# Designing a minibinder for a YgjP-like metallopeptidase domain

The binder covers a surface formed by the target's N-terminal residues, an exposed strand edge, a basic loop and parts of nearby helices. The target is a YgjP-like metallopeptidase domain-containing protein from *Candidatus* Nitrosarchaeum limnium.

Target sequence: MPYLGKNYDLKIMLSDYQNSILFTNNEFQVTVTRKKPSKKAIEEIYQNWLLESARKLFQNKTKKLAKKLSISQPKIIIKNLKNKWGSITANNIVTLNQNLAKAPSDVIDYVILHELCHVKIKEHDHHFWNYVKKFMPNYHDKVRWLELHSKQIV

Starting minibinder, 90 residues: MKVRKANEFLSFDEIYVMILAAIVIADRNPDLGVTEVTVKQYKDEDGNLLAFFFLNGDEEPVAYVRIDDLEDAEDDIDDLEFGKTKASLN

A model of the two together, with the target as the first chain:
């Protein structure tokens, strides 16, 4: 199962308890009954786990990157987005896709940096990309990773 | 068969069918008192991705299947045939 740019091994625990998921010892432990769970039931516990994992991780990364850009730390909203990795409002509220928690740490940094750069530059012109490049010279590698893996992590 | 450990990103649909397959394998081994099934990814010599199934923390697998065969098996998982020989993981 994907997390932080790695595909971790899967352990299925057979129990009489409700379906659950835990990450420990570098593996995902999925607890199920012998009655086959629905796809939706498994997807819900995995997505809920990703959301809870993302809350502290994305907040800490945003804090560090906002300091690096010399801007006030914005409010972060984390949710499941259909067609994008992140967005920012005119009021500097950043929304991040919880599925980014499946991506490598440096790719997550790129998406957050991208949204924070919009505090200064709203258009995706040469000024914007020069600003991104100032803080992450290798940002093209992160874009390429997202392009190659987007269907696996959405 | 000779295989090597793999770590390819899998879709959620592939992961789900691996969970179903683990339940089926546990149900086919009732005398073993199965409480857990570990699933590990390997590649064969042709580059095919395989799922290997380990019962109760055993170091030797009891079954394997091609991950491509799992994608088509969701509705027929109870009829899916697994490789049963101990592969040369060692």
């Amino acid at each position: 199962m994907p997390y932080l740019g790695k595909n971790y091994d899967l352990k299925i625990m057979l129990s009489d308890y409700q379906n659950s998921i835990l990450f420990t010892n570098n593996e995902f432990q999925v607890t199920v009954t012998r009655k086959k769970p629905s796809k939706k039931a498994i997807e819900e516990i995995y997505q809920n786990w990703l959301l809870e994992s993302a809350r502290k991780l994305f907040q800490n990364k945003t804090k560090k990157l906002a300091k690096k850009l010399s801007i006030s730390q914005p409010k972060i909203i984390i949710k499941n987005l259909k067609n994008k990795w992140g967005s920012i409002t005119a009021n500097n509220i950043v929304t991040l896709n919880q599925n980014l928690a499946k991506a490598p740490s440096d790719v997550i940094d790129y998406v957050i940096l991208h949204e924070l750069c919009h505090v200064k530059i709203k258009e995706h012109d040469h000024h914007f990309w020069n600003y991104v490049k100032k803080f992450m010279p290798n940002y093209h590698d992160k874009v390429r990773w997202l392009e190659l893996h987007s269907k696996q992590i959405v | 068969m000779k295989v090597r450990k793999a770590n390819e990103f899998l879709s959620f649909d592939e992961i789900y069918v691996m969970i179903l397959a683990a339940i089926v394998i546990a149900d086919r081994n009732p005398d073993l008192g199965v409480t857990e099934v570990t699933v590990k990814q390997y590649k064969d010599e042709d580059g095919n991705l395989l799922a290997f199934f380990f019962l109760n923390g055993d170091e030797e697998p009891v079954a394997y299947v091609r991950i491509d065969d799992l994608e088509d098996a969701e509705d027929d998982i109870d009829d899916l045939e697994f490789g049963k020989t101990k592969a040369s993981l060692n």

All structures and binding outcomes here are computed rather than measured. Every change is to the binder, and each candidate is compared with the working design, the best one so far.

## The first helix and the basic loop

What do I19M, E74Y and D78N do together? Binder I19 touches target I12, while E74 and D78 form salt bridges with target K39 and K36.

Result: Predicted affinity is lower. M19 reaches further, adding target L10, V30 and I42, but neither Y74 nor N78 holds a steady contact. Losing both salt bridges at once may outweigh the added packing.

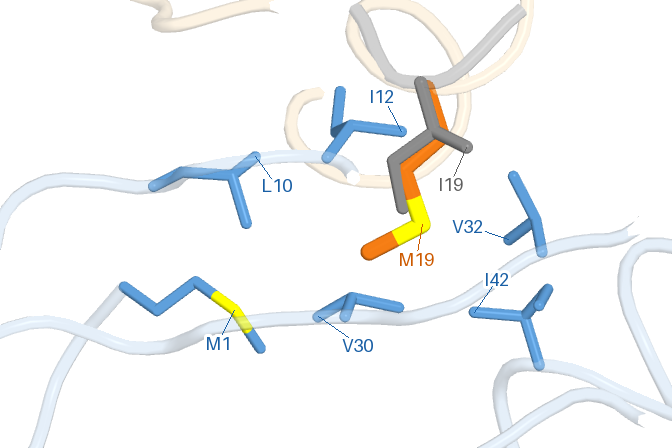
I19M near target L10, I12, V30 and I42, with the old side chain gray, the new one orange and target residues blue. Only one of the repeated predictions is pictured each time, with dashes for its possible hydrogen bonds; the text follows the consensus of the predictions, so the two can differ.

How does Y16L fare with K40R? Binder Y16 lies along target P37, S38, K39 and I42, hydrogen bonding to the backbone of P37 and K39. Binder K40 grazes target D9.

Result: The modelled interaction gets weaker. L16 keeps only target K39 and I42, and R40 has no stable partner. Leucine probably covers this stretch less well than a broad ring.

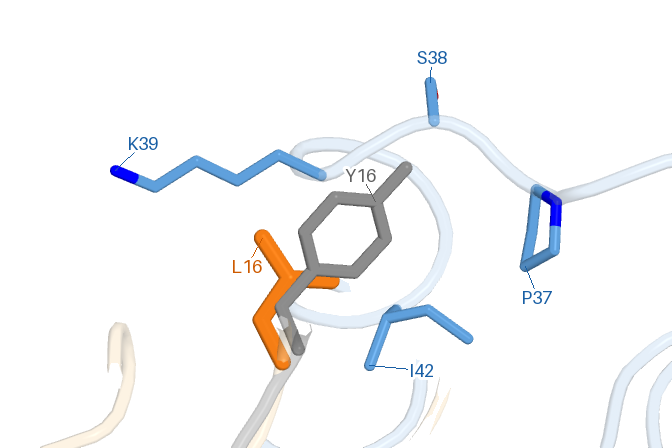
Y16L beside target P37, S38, K39 and I42.

## The strand edge

What happens with V37W and V39Y? These binder valines make backbone hydrogen bonds with target I12 and L10, respectively.

Result: This is a much poorer predicted binder. W37 keeps its backbone bond, but Y39 loses its own and merely rests against target L10. The bulky rings may keep the strands from pairing closely.

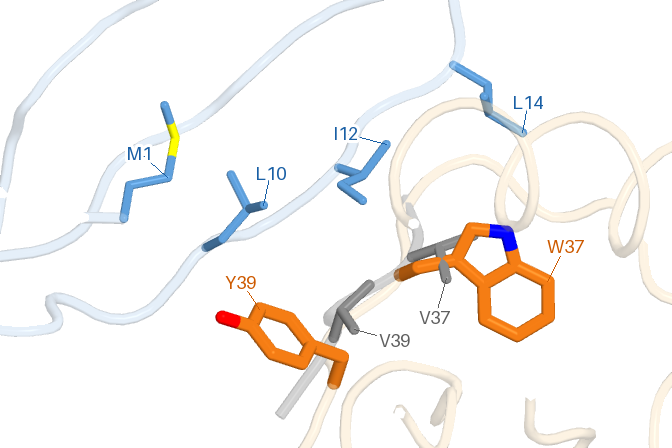
V37W and V39Y near target L10, I12 and L14.

## Around target K36

What about V24R with D78W? Binder V24 only brushes target K36, the salt-bridge partner of D78.

Result: Predicted affinity is about the same. Neither new residue contacts the target steadily, and binder I23 and I77 also lose touch with target K36. The D78 bridge appears dispensable here.

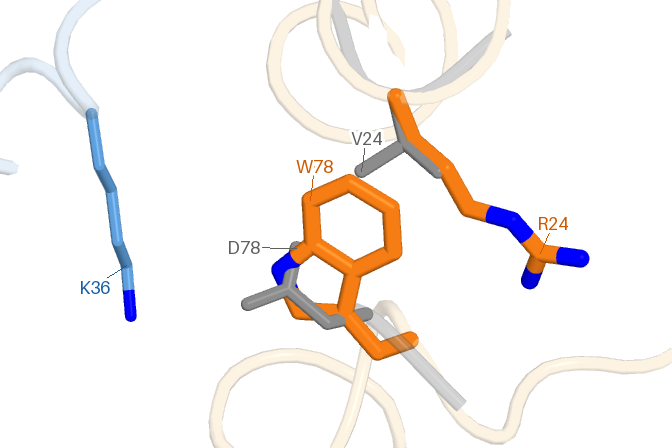
D78W and V24R around target K36.

## The N-terminal loop and its neighbours

What follows from F9H, E74A and I77L? Binder F9 nestles among target P2, G5, K6, W145, Q152 and I153. E74 pairs with target K39, and I77 touches target K36.

Result: The modelled interaction hardly changes. H9 retains only target Q152, now with a hydrogen bond to its backbone, while A74 and L77 have no steady partners. The contacts do not explain why so much loss costs so little.

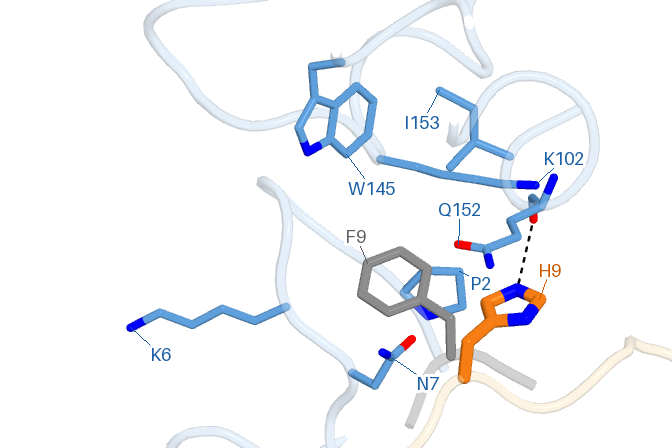
F9H near target P2, K6, W145 and Q152.

How do F9M and E36R compare? Binder F9 occupies that same patch, while E36 lies against target K11 and M13 and forms a salt bridge with K11.

Result: Predicted binding holds level. M9 touches target P2, K6, W145, H149 and Q152, while R36 puts a positive charge beside target K11. New contacts from binder L10, I15 and K40 may offset the expected repulsion.

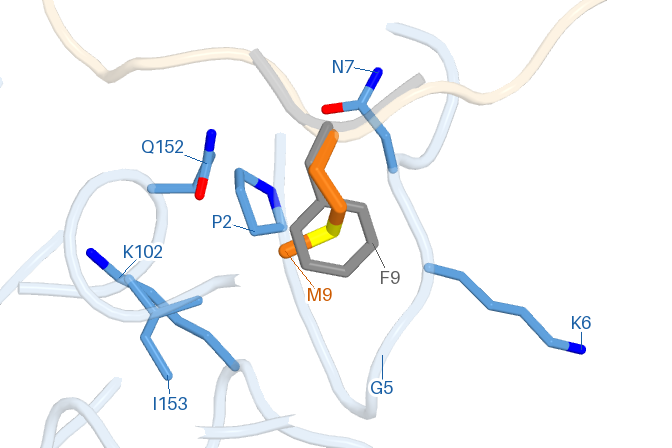
F9M near target P2, G5, K6 and Q152.

What is the effect of Y16F and V34T? Binder Y16 both packs and hydrogen bonds around target P37 to K39, and V34 has a backbone hydrogen bond to target R34.

Result: Predicted affinity barely moves. F16 gives up the hydrogen bonds but keeps all the packing, and T34 preserves the backbone bond. Set beside Y16L, this suggests the ring matters more than the hydroxyl.

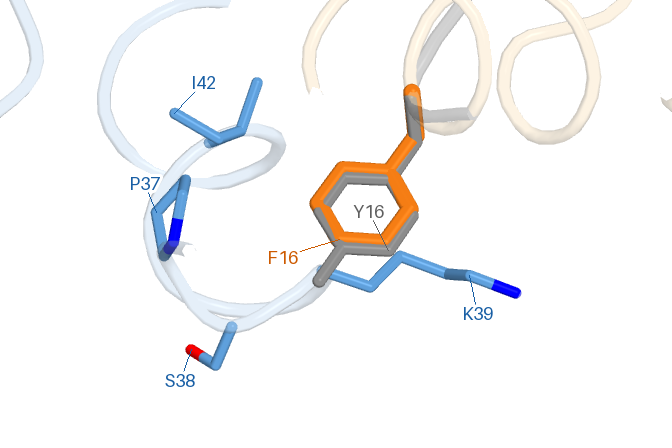
Y16F beside target P37, S38, K39 and I42.

Where do F9L and V17A lead? Binder F9 spans the patch between target P2 and W145, while V17 has no steady target contact.

Result: The pair is predicted to boost binding, and both changes enter the working design. L9 keeps most of the patch, trading target I153 for H149. Binder N7 now pairs backbone to backbone with target N7, and binder L10 and I15 gain contacts. Leucine may let the loop settle better, though V17A could contribute indirectly.

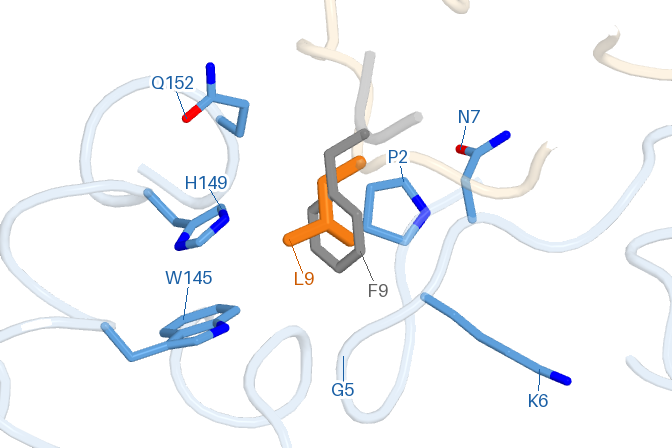
F9L among target P2, G5, K6, W145, H149 and Q152.

What comes of L9I, F12Q and T35I? Binder L9 sits in the patch just described, F12 lies against target K39, I42, E43 and Y46, and T35 pairs with the backbone of target L14.

Result: The candidate is a poorer predicted binder. I35 keeps the backbone bond, but I9 touches only target P2, and Q12 only target Y46. Thinner packing at the two sites together is a plausible cause.

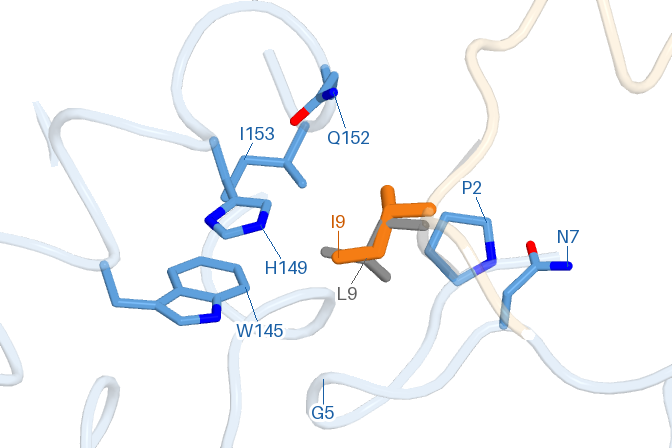
L9I near target P2, G5, W145 and Q152.

## Target M1 and the flanking loops

What do K5R and I15R bring? Binder K5 forms a salt bridge with target D9, and I15 touches target M1 and P2.

Result: These changes are predicted to diminish binding. R5 keeps the bridge, and R15 hydrogen bonds to target N7 and the backbone of target Y8. However, binder N7 loses its backbone pairing, and L9 leaves target G5 and K6. A long arginine at position 15 may displace the loop.

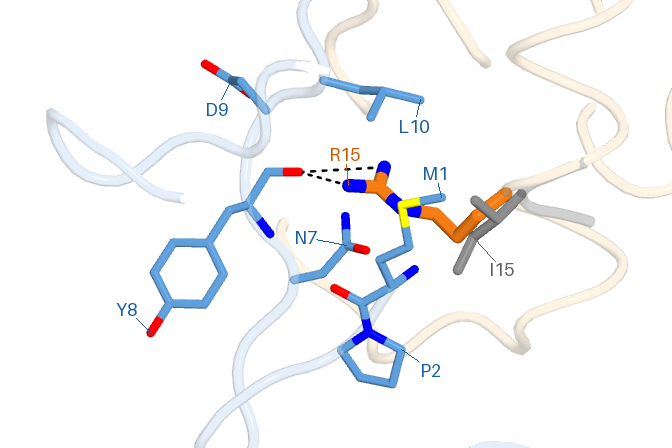
I15R near target M1, P2, N7 and Y8.

How does L9I behave with L20V and V34I? Binder L9 covers the patch by target P2, L20 touches target K36, and V34 bonds through its backbone to target R34.

Result: Modelled affinity is essentially unchanged. V20 and I34 keep those contacts, and this time I9 holds the whole patch except target W145. Isoleucine seems tolerable here, which shifts suspicion for the earlier decline toward F12Q.

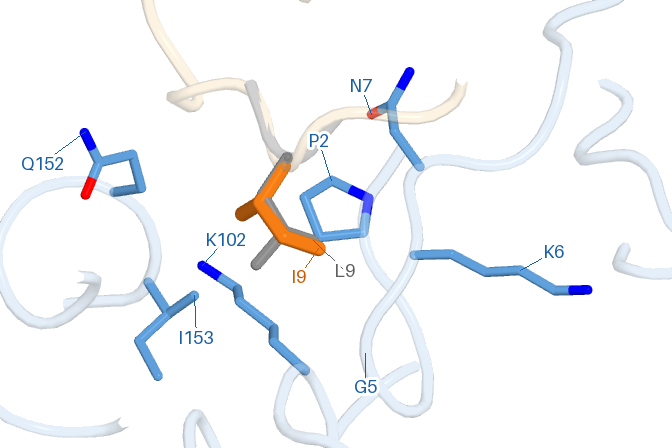
L9I near target P2, G5, K6 and Q152.

What happens with N7T, I15N and G83K? Binder N7 touches target K6 and pairs with the backbone of target N7. I15 meets target M1 and P2, while G83 has no steady partner.

Result: The modelled interaction gets stronger, and all three changes join the working design. T7 keeps the old contacts, and K83 makes no steady ones. N15 hydrogen bonds to target N7 and the backbone of target M1, while binder F12 also reaches M1. A short polar side chain may make these bonds without crowding the loop, although its effect is not isolated.

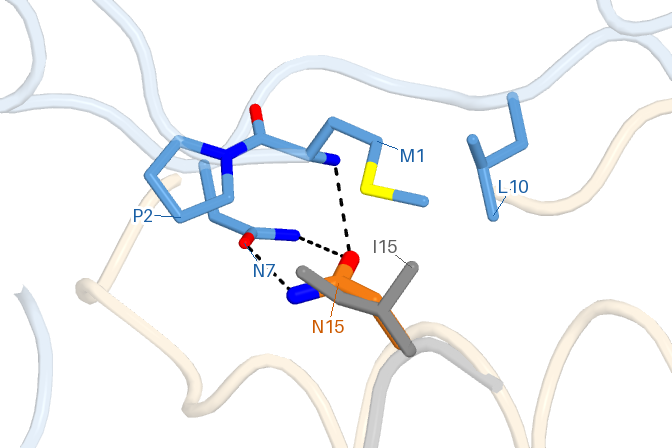
I15N near target M1, P2 and N7.

## The strand edge and the adjoining loop

How do V39I and K40M fare? Binder V39 touches target L10 and pairs with its backbone, while K40 rests against target D9.

Result: Predicted affinity stays about level. I39 keeps the pairing and also reaches target I12, and M40 still meets target D9. The strand seems to accept a slightly larger branched side chain.

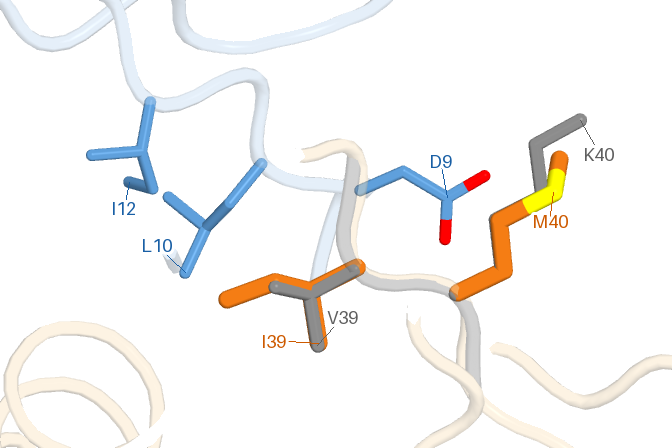
V39I and K40M beside target D9, L10 and I12.

What about E8Y, N15L and V39I? Binder E8 skims target N7, N15 hydrogen bonds to target M1 and N7, and V39 pairs with target L10.

Result: Predicted affinity is far lower. I39 keeps its pairing and Y8 bonds to target N7 and Q152, but L15 only touches target M1, and binder T7 loses its contacts. Since V39I was tolerated before, the likely causes are the lost N15 bonds, a loop shifted by Y8, or both.

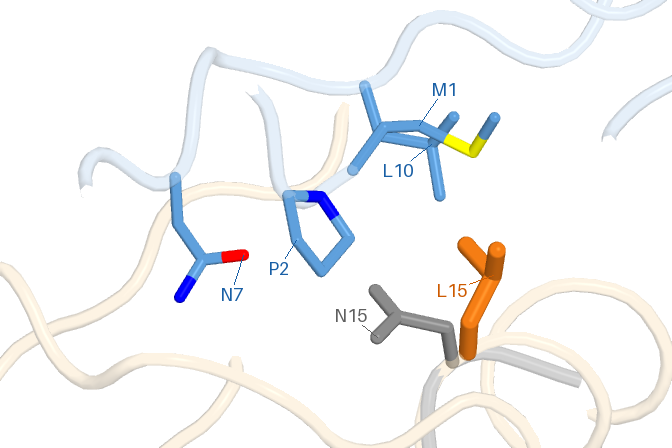
N15L near target M1, P2 and N7.

What do L9T and M18A do? Binder L9 contacts target P2, G5, K6, W145, H149 and Q152, and M18 leans on target L10.

Result: The modelled interaction is about as strong as before. T9 keeps only target G5 and K6, A18 scarcely reaches target L10, and binder T7 loses its contacts. New hydrogen bonds from binder E8 and Q41 to target N7 may compensate.

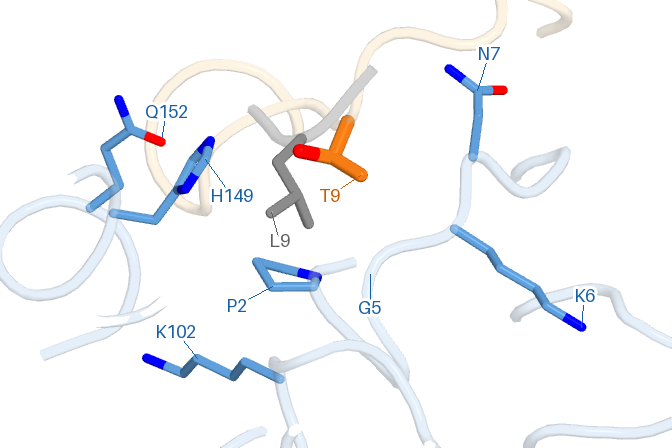
L9T near target P2, G5, K6 and Q152.

## What this target wants from a binder

The best design carries N7T, F9L, I15N, V17A and G83K. It is a far better predicted binder than the start, with a confidently modelled interface.

Final sequence: MKVRKATELLSFDENYAMILAAIVIADRNPDLGVTEVTVKQYKDEDGNLLAFFFLNGDEEPVAYVRIDDLEDAEDDIDDLEFKKTKASLN

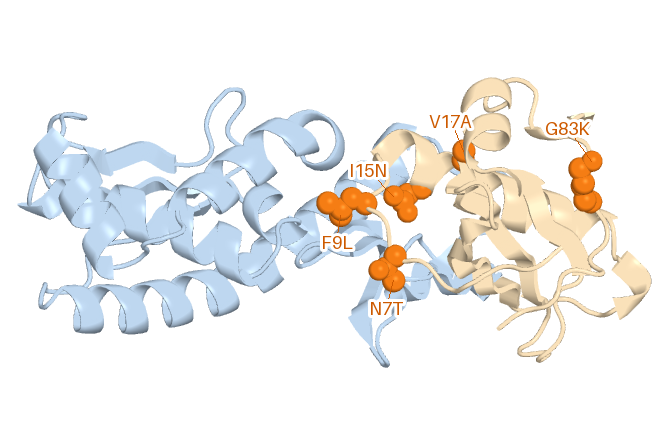
The final complex, with the target pale blue, the binder pale orange and side chains that differ from the start as orange spheres.

The predictions favor backbone pairing from binder positions 35, 37 and 39 to target L14, I12 and L10, with compact side chains such as valine at 37 and valine or isoleucine at 39. On the binder's helix, they favor aromatic rings at 12 and 16 against target K39 and I42, and a short hydrogen-bonding residue such as asparagine at 15, facing target M1 and N7. Leucine at 9 belongs to the best design, though that position tolerates varied side chains, and the E74 and D78 salt bridges each appear expendable.

The predictions argue against placing large rings at both 37 and 39, removing the rings at 12 or 16, putting arginine or leucine at 15, or dropping both of those salt bridges together. Because every candidate combines changes, these preferences for individual positions remain inferences.